# Mutating a nanobody against a Tenacibaculum PLAT domain-containing protein

A tyrosine on one of the target's strands offers its ring to the binder, amid a mix of hydrophobic and charged residues. The target is a PLAT domain-containing protein from Tenacibaculum, or possibly one domain of it, and the binder is a 117-residue nanobody.

Target sequence: MKEYLIWILLFTTATSSAQEKVFLNSGKTFKIEKKYYVNEIILNSDSTFIQRYYEFREKNGIESYKNSVPEIESNGTYSKSGKYYLFDQKSPNDFVNDYFKLTENKLIYLYCREGKWRKGARFKLKSE

Starting nanobody: QVQLQESGGGLVQPGGSLRLSCAASGSISSFVTLGWYRQAPGKQRELVAAILTGSNPDYADSVKGRFTISRDNAKNTVYLQMNSLKPEDTAVYYCTADFPPREVIYWGQGTQVTVSS

Backbone model:
């Protein structure tokens, strides 16, 4: 019994740890001038995360965003909280802990505003 | 939650200067674009200046060289130094915090700037 549970946990953990999961949200911004952005969330099997934000003047920056320095980077840990996950930011910035929901191929950002749960940006799992 | 409070508006003569301040209360991450919008009577709101943490500021063409945005992350405050003011700058100025992962922009109450002789 214990050896089977250890093997099951190691198998599922090894499956998770074989890949970091990279979730991307990208698009255009029409603020002052048109720019293109990539918002990246990396979930690691050790329950750490990294979040990065990139901006570009040209659309081709989206495909090659990893060659660029992010405008912003933050990190921390995440944990399961019921049917949701909680970000625990470890950055020196004063930060509000937000939530997320995972599906097979999406990360859905969640936050609380005025006592109500709200959905934010949808991030797609990067195939690779 | 995030609350934004502007100050520093008022009446000023053409060619004059004002400095707007915006204090953010609540937790703000570095993952926020802070900015200033303005709305003149009968006009749509327009983004005037924006700043990310550690990035060069962006400015609308109509204010380049006259307005300077800056932020103090330790105080959670953004500033707009407005020089060489013109009557066309008359508007309500709103402080904003754009929080991309939430897909939401937080707005202050606004502060009136009036440029008139």
């Amino acid at each position: 019994m214990k050896e089977y549970l250890i093997w099951i946990l190691l198998f599922t953990t090894a499956t998770s740890s074989a890949q970091e999961k990279v979730f991307l949200n990208s698009g255009k911004t029409f603020k002052i001038e048109k720019k293109y952005y990539v918002n990246e969330i990396i979930l690691n099997s050790d329950s750490t995360f990294i979040q990065r934000y990139y901006e570009f003047r040209e659309k081709n920056g989206i495909e090659s965003y990893k060659n660029s320095v992010p405008e912003i980077e933050s990190n921390g840990t995440y944990s399961k909280s019921g049917k949701y996950y909680l970000f625990d930011q470890k950055s020196p910035n004063d930060f509000v802990n937000d939530y997320f929901k995972l599906t097979e191929n999406k990360l859905i950002y969640l936050y609380c505003r005025e006592g109500k749960w709200r959905k934010g940006a949808r991030f797609k799992l990067k195939s690779e | 939650q995030v609350q934004l409070q502007e100050s520093g508006g008022g009446l000023v003569q053409p060619g004059g200067s004002l400095r707007l301040s915006c204090a953010a209360s609540g937790s703000i991450s570095s993952f926020v674009t802070l900015g200033w919008y303005r709305q003149a009577p009968g006009k749509q709101r327009e983004l005037v200046a924006a700043i990310l943490t550690g990035s060069n500021p962006d400015y609308a063409d109509s204010v380049k060289g006259r307005f300077t945005i800056s932020r103090d992350n330790a105080k959670n405050t953004v500033y707009l130094q407005m020089n060489s003011l013109k009557p066309e700058d008359t508007a309500v100025y709103y402080c904003t915090a754009d929080f991309p992962p939430r897909e939401v922009i937080y707005w202050g109450q606004g502060t009136q700037v009036t440029v008139s002789s």

Nothing here is measured: structures and outcomes alike are computed predictions. Numbering runs sequentially along each chain, without an antibody scheme, making that tyrosine target Y53. Each mutant is made from the running best, initially the starting nanobody.

## R102->Y

Is the R102->Y mutant predicted to bind less or more avidly than the running best? Far less avidly.

In CDR3, binder R102 forms a salt bridge with target D98 and lies against target Y109 and Y111, with a backbone hydrogen bond to the latter. The mutant cannot be placed reliably. Tyrosine lacks the positive charge, and its rigid ring may fit poorly where arginine bends.

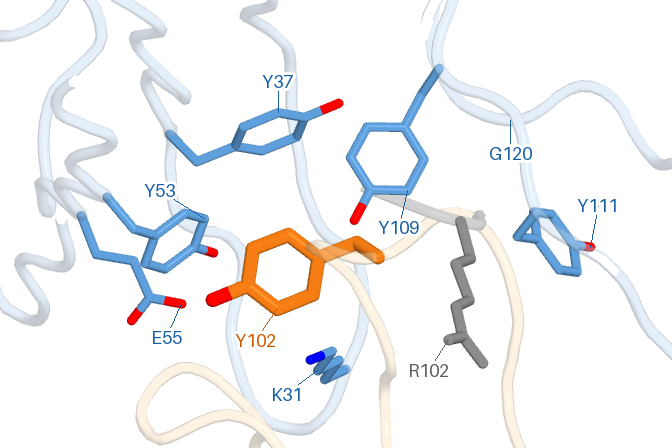
R102->Y is overlaid on the earlier pose near target Y109 and Y111, with the old side chain gray, the new one orange and target residues blue. The close-ups each come from a single predicted structure, whose polar contacts are dashed; the text goes by what most predictions agree on, which may be fewer bonds.

## A50->L/D98->E

By your estimate, does A50->L/D98->E strengthen, weaken or preserve binding? It weakens it greatly, by the computed estimate.

Binder A50 in CDR2 has no consistent target contact, while the binder's own D98, in CDR3, pairs with target K31. No dependable pose emerges for the mutant. Leucine may crowd its surroundings, or the longer glutamate may misplace the charge; the two effects cannot be separated.

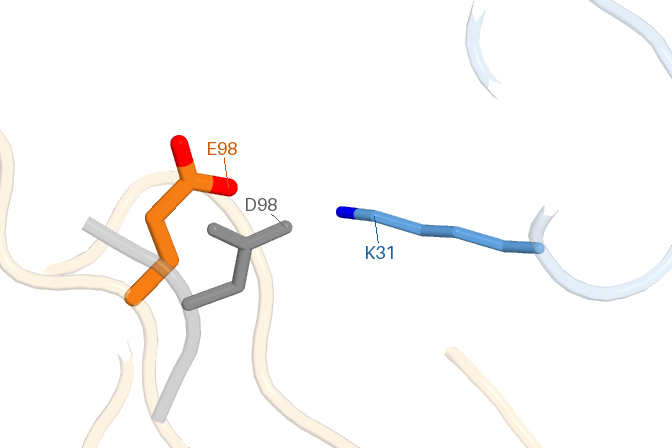
Binder D98->E is overlaid on the earlier pose beside target K31.

## S30->G

Does S30->G undermine what the running best already does well? No, it is predicted to build on it, and the mutation is carried forward.

This CDR1 position only grazes target I72, before and after. Elsewhere, binder L52 loses contact with target I72, and binder D98 loses its salt bridge to target K31. The contacts do not explain the gain, though glycine may let the loop settle more comfortably.

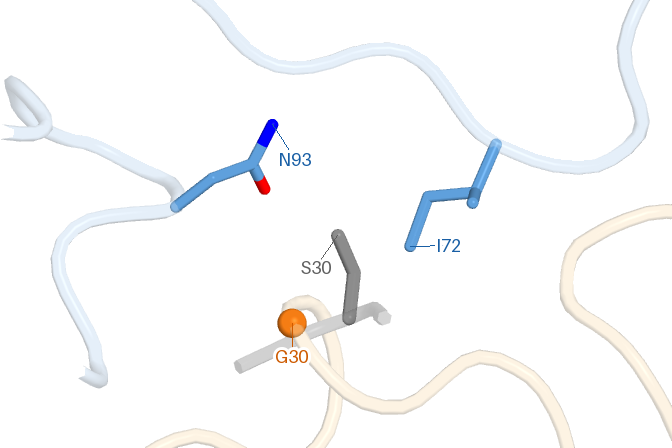
S30->G is shown with target I72 and N93.

## E103->S

How does the E103->S mutant compare with the running best in affinity? It is predicted to fall short.

Binder E103 in CDR3 rests on target G120 and A121. Serine still meets G120, but trades packing on A121 for a hydrogen bond to its backbone. Covering this stretch of strand may be worth more than the new bond.

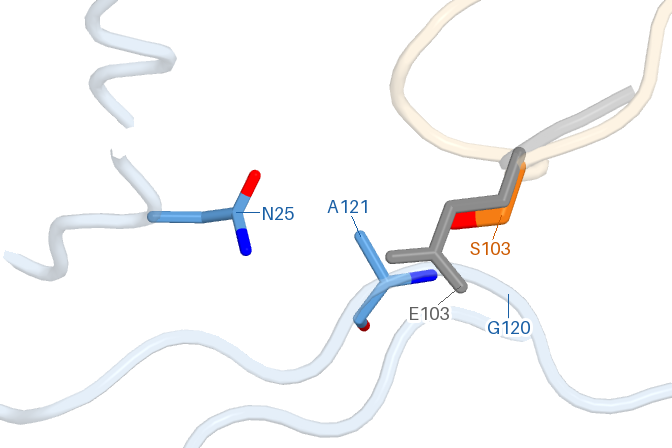
E103->S is shown with target N25, G120 and A121.

## T33->Q/V104->S

Does T33->Q/V104->S retain, exceed or fall short of the running best's modelled binding? It falls far short.

Binder T33 in CDR1 touches target K31 and hydrogen-bonds to it, while binder V104 in CDR3 just brushes target Y111 and R113. The mutant's placement is uncertain. Glutamine may be too long to keep the K31 contact, but the serine could share the blame.

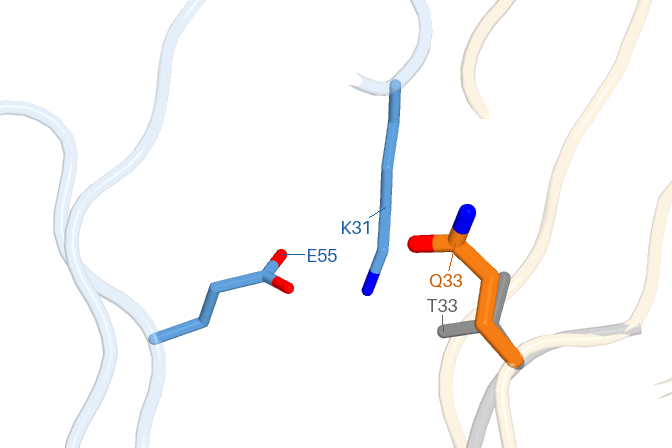
T33->Q is overlaid on the earlier pose near target K31 and E55.

## D58->E

Put plainly, does D58->E help or harm predicted binding? Neither, really, so aspartate stays.

Binder D58 in CDR2 sits against target I32 and forms a salt bridge with target K35. Glutamate keeps the bridge, gives up the I32 contact and approaches the like charges of target E33 and E55, apparently at little net cost.

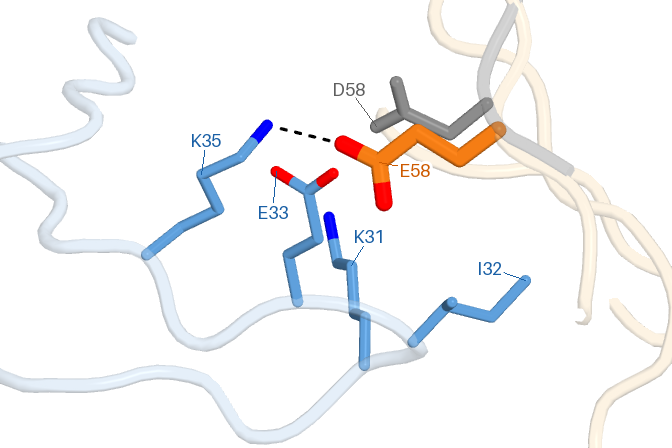
D58->E is shown with target K31, I32, E33 and K35.

## F31->Y/E103->M

Is the F31->Y/E103->M mutant expected to bind less or more avidly than the running best? Less avidly.

Binder F31 in CDR1 leans on target F95; tyrosine keeps that contact and adds target I72. In CDR3, methionine covers target G120 and A121 as glutamate does. The contacts leave the decline unexplained, and either the added hydroxyl or the lost charge could be responsible.

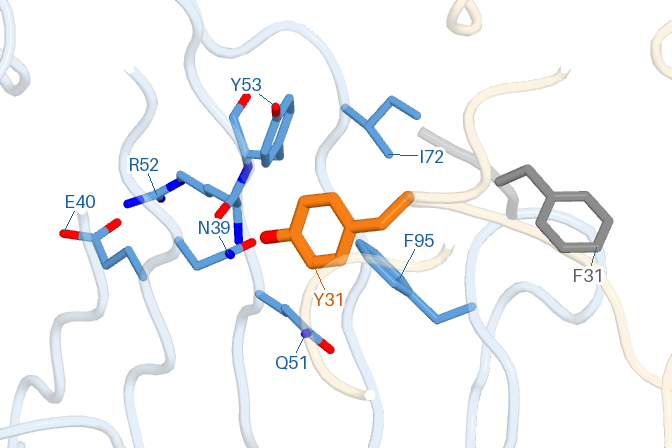
F31->Y is shown with target residues including Y53, I72 and F95.

## V32->I/P100->G

Would you estimate that V32->I/P100->G strengthens, weakens or preserves binding? It weakens it sharply, by this prediction.

Binder V32 in CDR1 and P100 in CDR3 both press against target Y53, and the mutant has no trustworthy pose. Isoleucine adds bulk, while glycine removes proline's ring and loosens the backbone. Either could disturb the fit around the tyrosine.

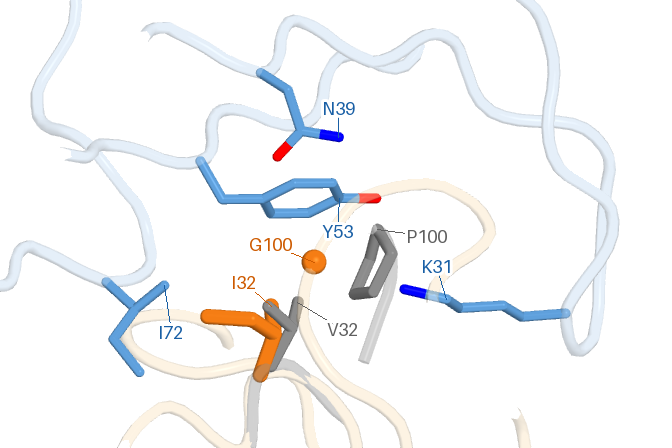
V32->I/P100->G is overlaid on the earlier pose near target K31, N39, Y53 and I72.

## G54->E/P101->L

Does G54->E/P101->L undermine the running best's modelled hold on the target? No, it builds on it, and both mutations are carried forward.

Binder position 54 in CDR2 makes no lasting contact with either side chain. In CDR3, binder P101 touches target Y109 and shares a backbone hydrogen bond with target A121. Leucine keeps both and also reaches target N39 and F123.

Nearby, binder F31 gains target Y53, binder L52 moves from target E71 to Y53 and I72, and binder P100 slips off Y53. Leucine plausibly fills space that proline leaves open, although neither mutation is tested alone.

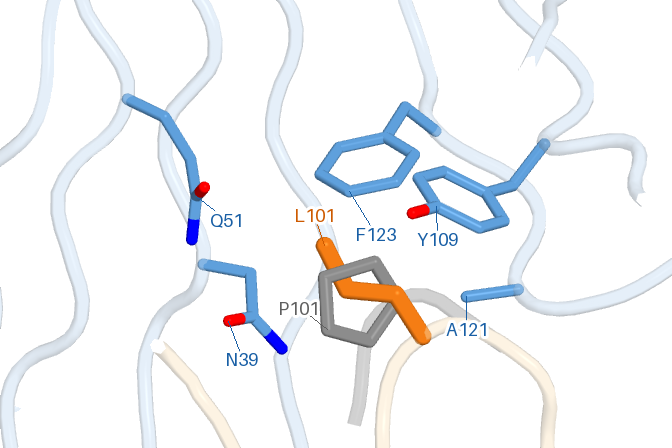
P101->L is shown with target N39, Y109, A121 and F123.

## F31->I

How does the F31->I mutant's predicted affinity compare with that of the running best? It falls short.

Binder F31 now contacts target Y53 and I72. Isoleucine keeps both and adds target Q51, while binder L52 regains target E71. These contacts do not account for the loss, but a flat ring may match this surface better than a branched chain.

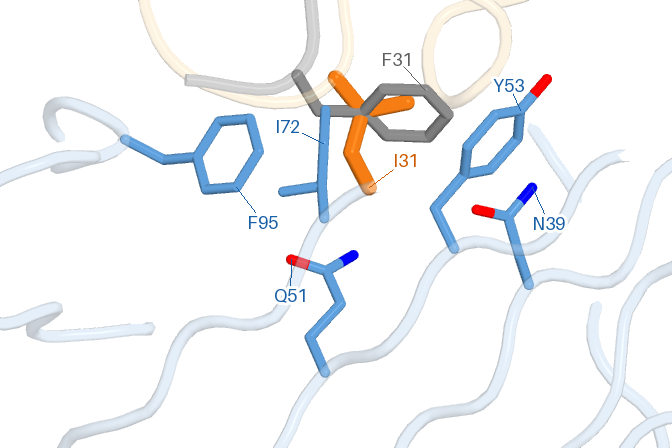
F31->I is shown with target Q51, Y53, I72 and F95.

## A50->W/L101->T

Does A50->W/L101->T retain, exceed or fall short of the running best's computed binding? It falls short by a wide margin.

Binder A50 scarcely reaches target I32, whereas tryptophan lies against both I32 and K31. Threonine at binder position 101 keeps target Y109 and the backbone bond to A121, but loses N39 and F123. Binder D58 also loses its salt bridge to target K35. Crowding in CDR2, reduced hydrophobic contact in CDR3, or both may be at work.

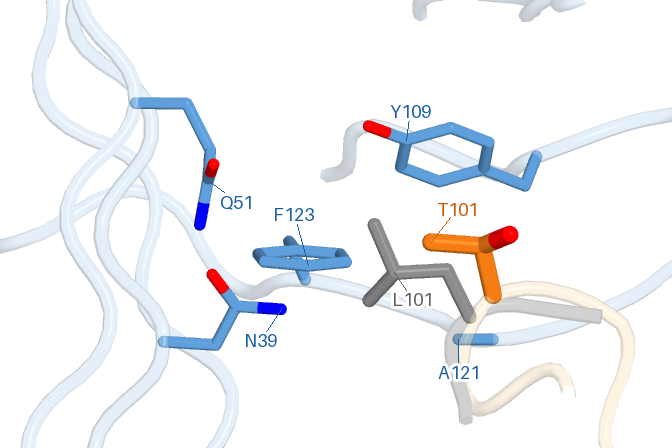
L101->T is shown with target N39, Y109, A121 and F123.

## D58->E, revisited

Does D58->E help or harm the present running best's predicted binding? Neither, really, and it is not kept.

Both acids touch target I32, pair with K35 and sit near the negative E33. Glutamate adds packing on target E33 and a hydrogen bond to its backbone, but also nears target E55. Binder S29 gains packing and a hydrogen bond with target N93. Repulsion may offset these additions.

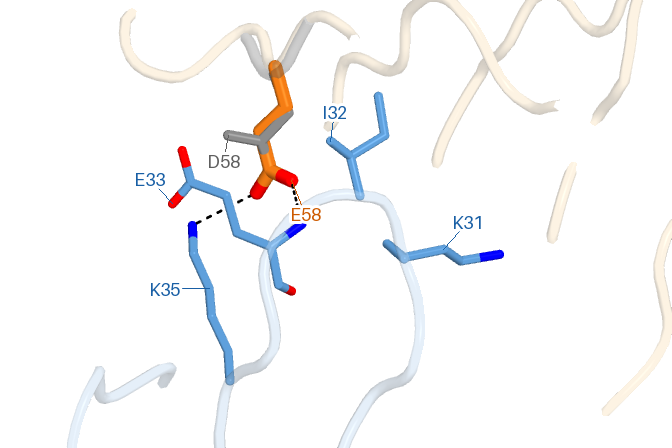
D58->E is shown beside target K31, I32, E33 and K35.

## D58->N

Is the D58->N mutant predicted to bind less or more avidly than the running best? About equally avidly, so aspartate remains.

Asparagine keeps the contact with target I32 and replaces the salt bridge to target K35 with a hydrogen bond. It also removes the like charge beside target E33, so lost attraction and relieved repulsion may roughly cancel.

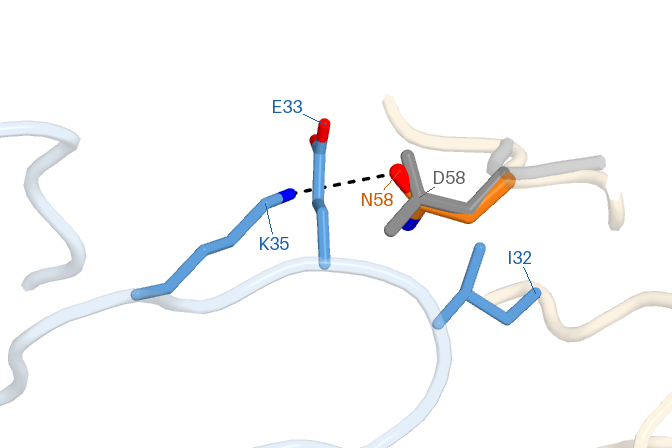
D58->N is shown with target I32, E33 and K35.

## R102->S

What is your estimate: does R102->S strengthen, weaken or preserve binding? It weakens it, as modelled.

Serine still touches target Y111, but loses arginine's salt bridge to target D98 and its contact with Y109. Binder V104 picks up target Y111, while binder L101 loses target N39. Since tyrosine also fares poorly here, arginine's combination of reach and positive charge probably matters.

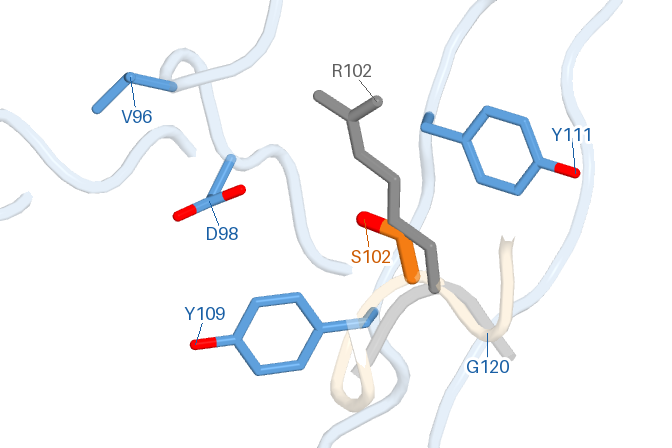
R102->S is shown with target D98, Y109 and Y111.

## P100->I

Does P100->I undermine what the running best does well? No, the prediction is that it builds on it, and the mutation is kept.

Binder P100 in CDR3 by now only skims target A121. Isoleucine settles against target Y53, and binder F31 gains target Q51, R52 and E73. The larger hydrophobic side chain seems to restore this position's contact with the tyrosine, and may help seat CDR1.

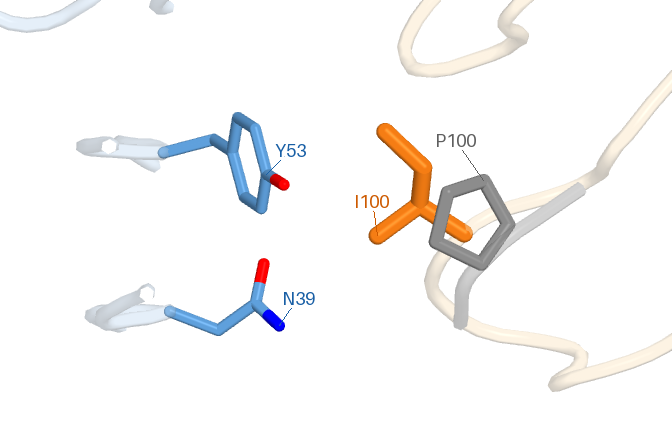
P100->I is shown with target N39 and Y53.

## The resulting design

The best design overall carries S30->G/G54->E/P100->I/P101->L. It is predicted to bind far better than the starting nanobody, with a confidently modelled interface.

Final sequence: QVQLQESGGGLVQPGGSLRLSCAASGSISGFVTLGWYRQAPGKQRELVAAILTESNPDYADSVKGRFTISRDNAKNTVYLQMNSLKPEDTAVYYCTADFILREVIYWGQGTQVTVSS

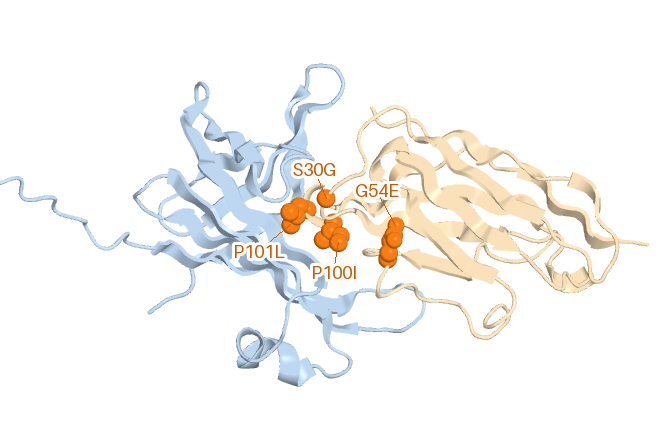
The final complex shows the target in pale blue and the binder in pale orange, with side chains that differ from the start as orange spheres.

## What this target wants from a binder

The predictions favor hydrophobic cover around target Y53, supplied by binder F31, L52 and I100, with phenylalanine preferred over isoleucine at 31. Glycine is favored at binder position 30, for reasons the contacts leave unclear.

Along CDR3, the favored design uses L101 to reach target N39, Y109 and F123 while its backbone bonds to A121. It has a long, positive R102 for target D98 and Y111, and E103 lying across target G120 and A121. Binder D98 again pairs with target K31. Binder position 58 is more forgiving, accepting aspartate, glutamate or asparagine.

The predictions argue against removing the arginine at binder position 102 or shortening 103 to serine. Bulk at 50, glycine at 100 and threonine at 101 also look risky, though each appears only alongside another mutation. Extra contacts alone do not ensure better predicted binding; shape and charge appear to matter too.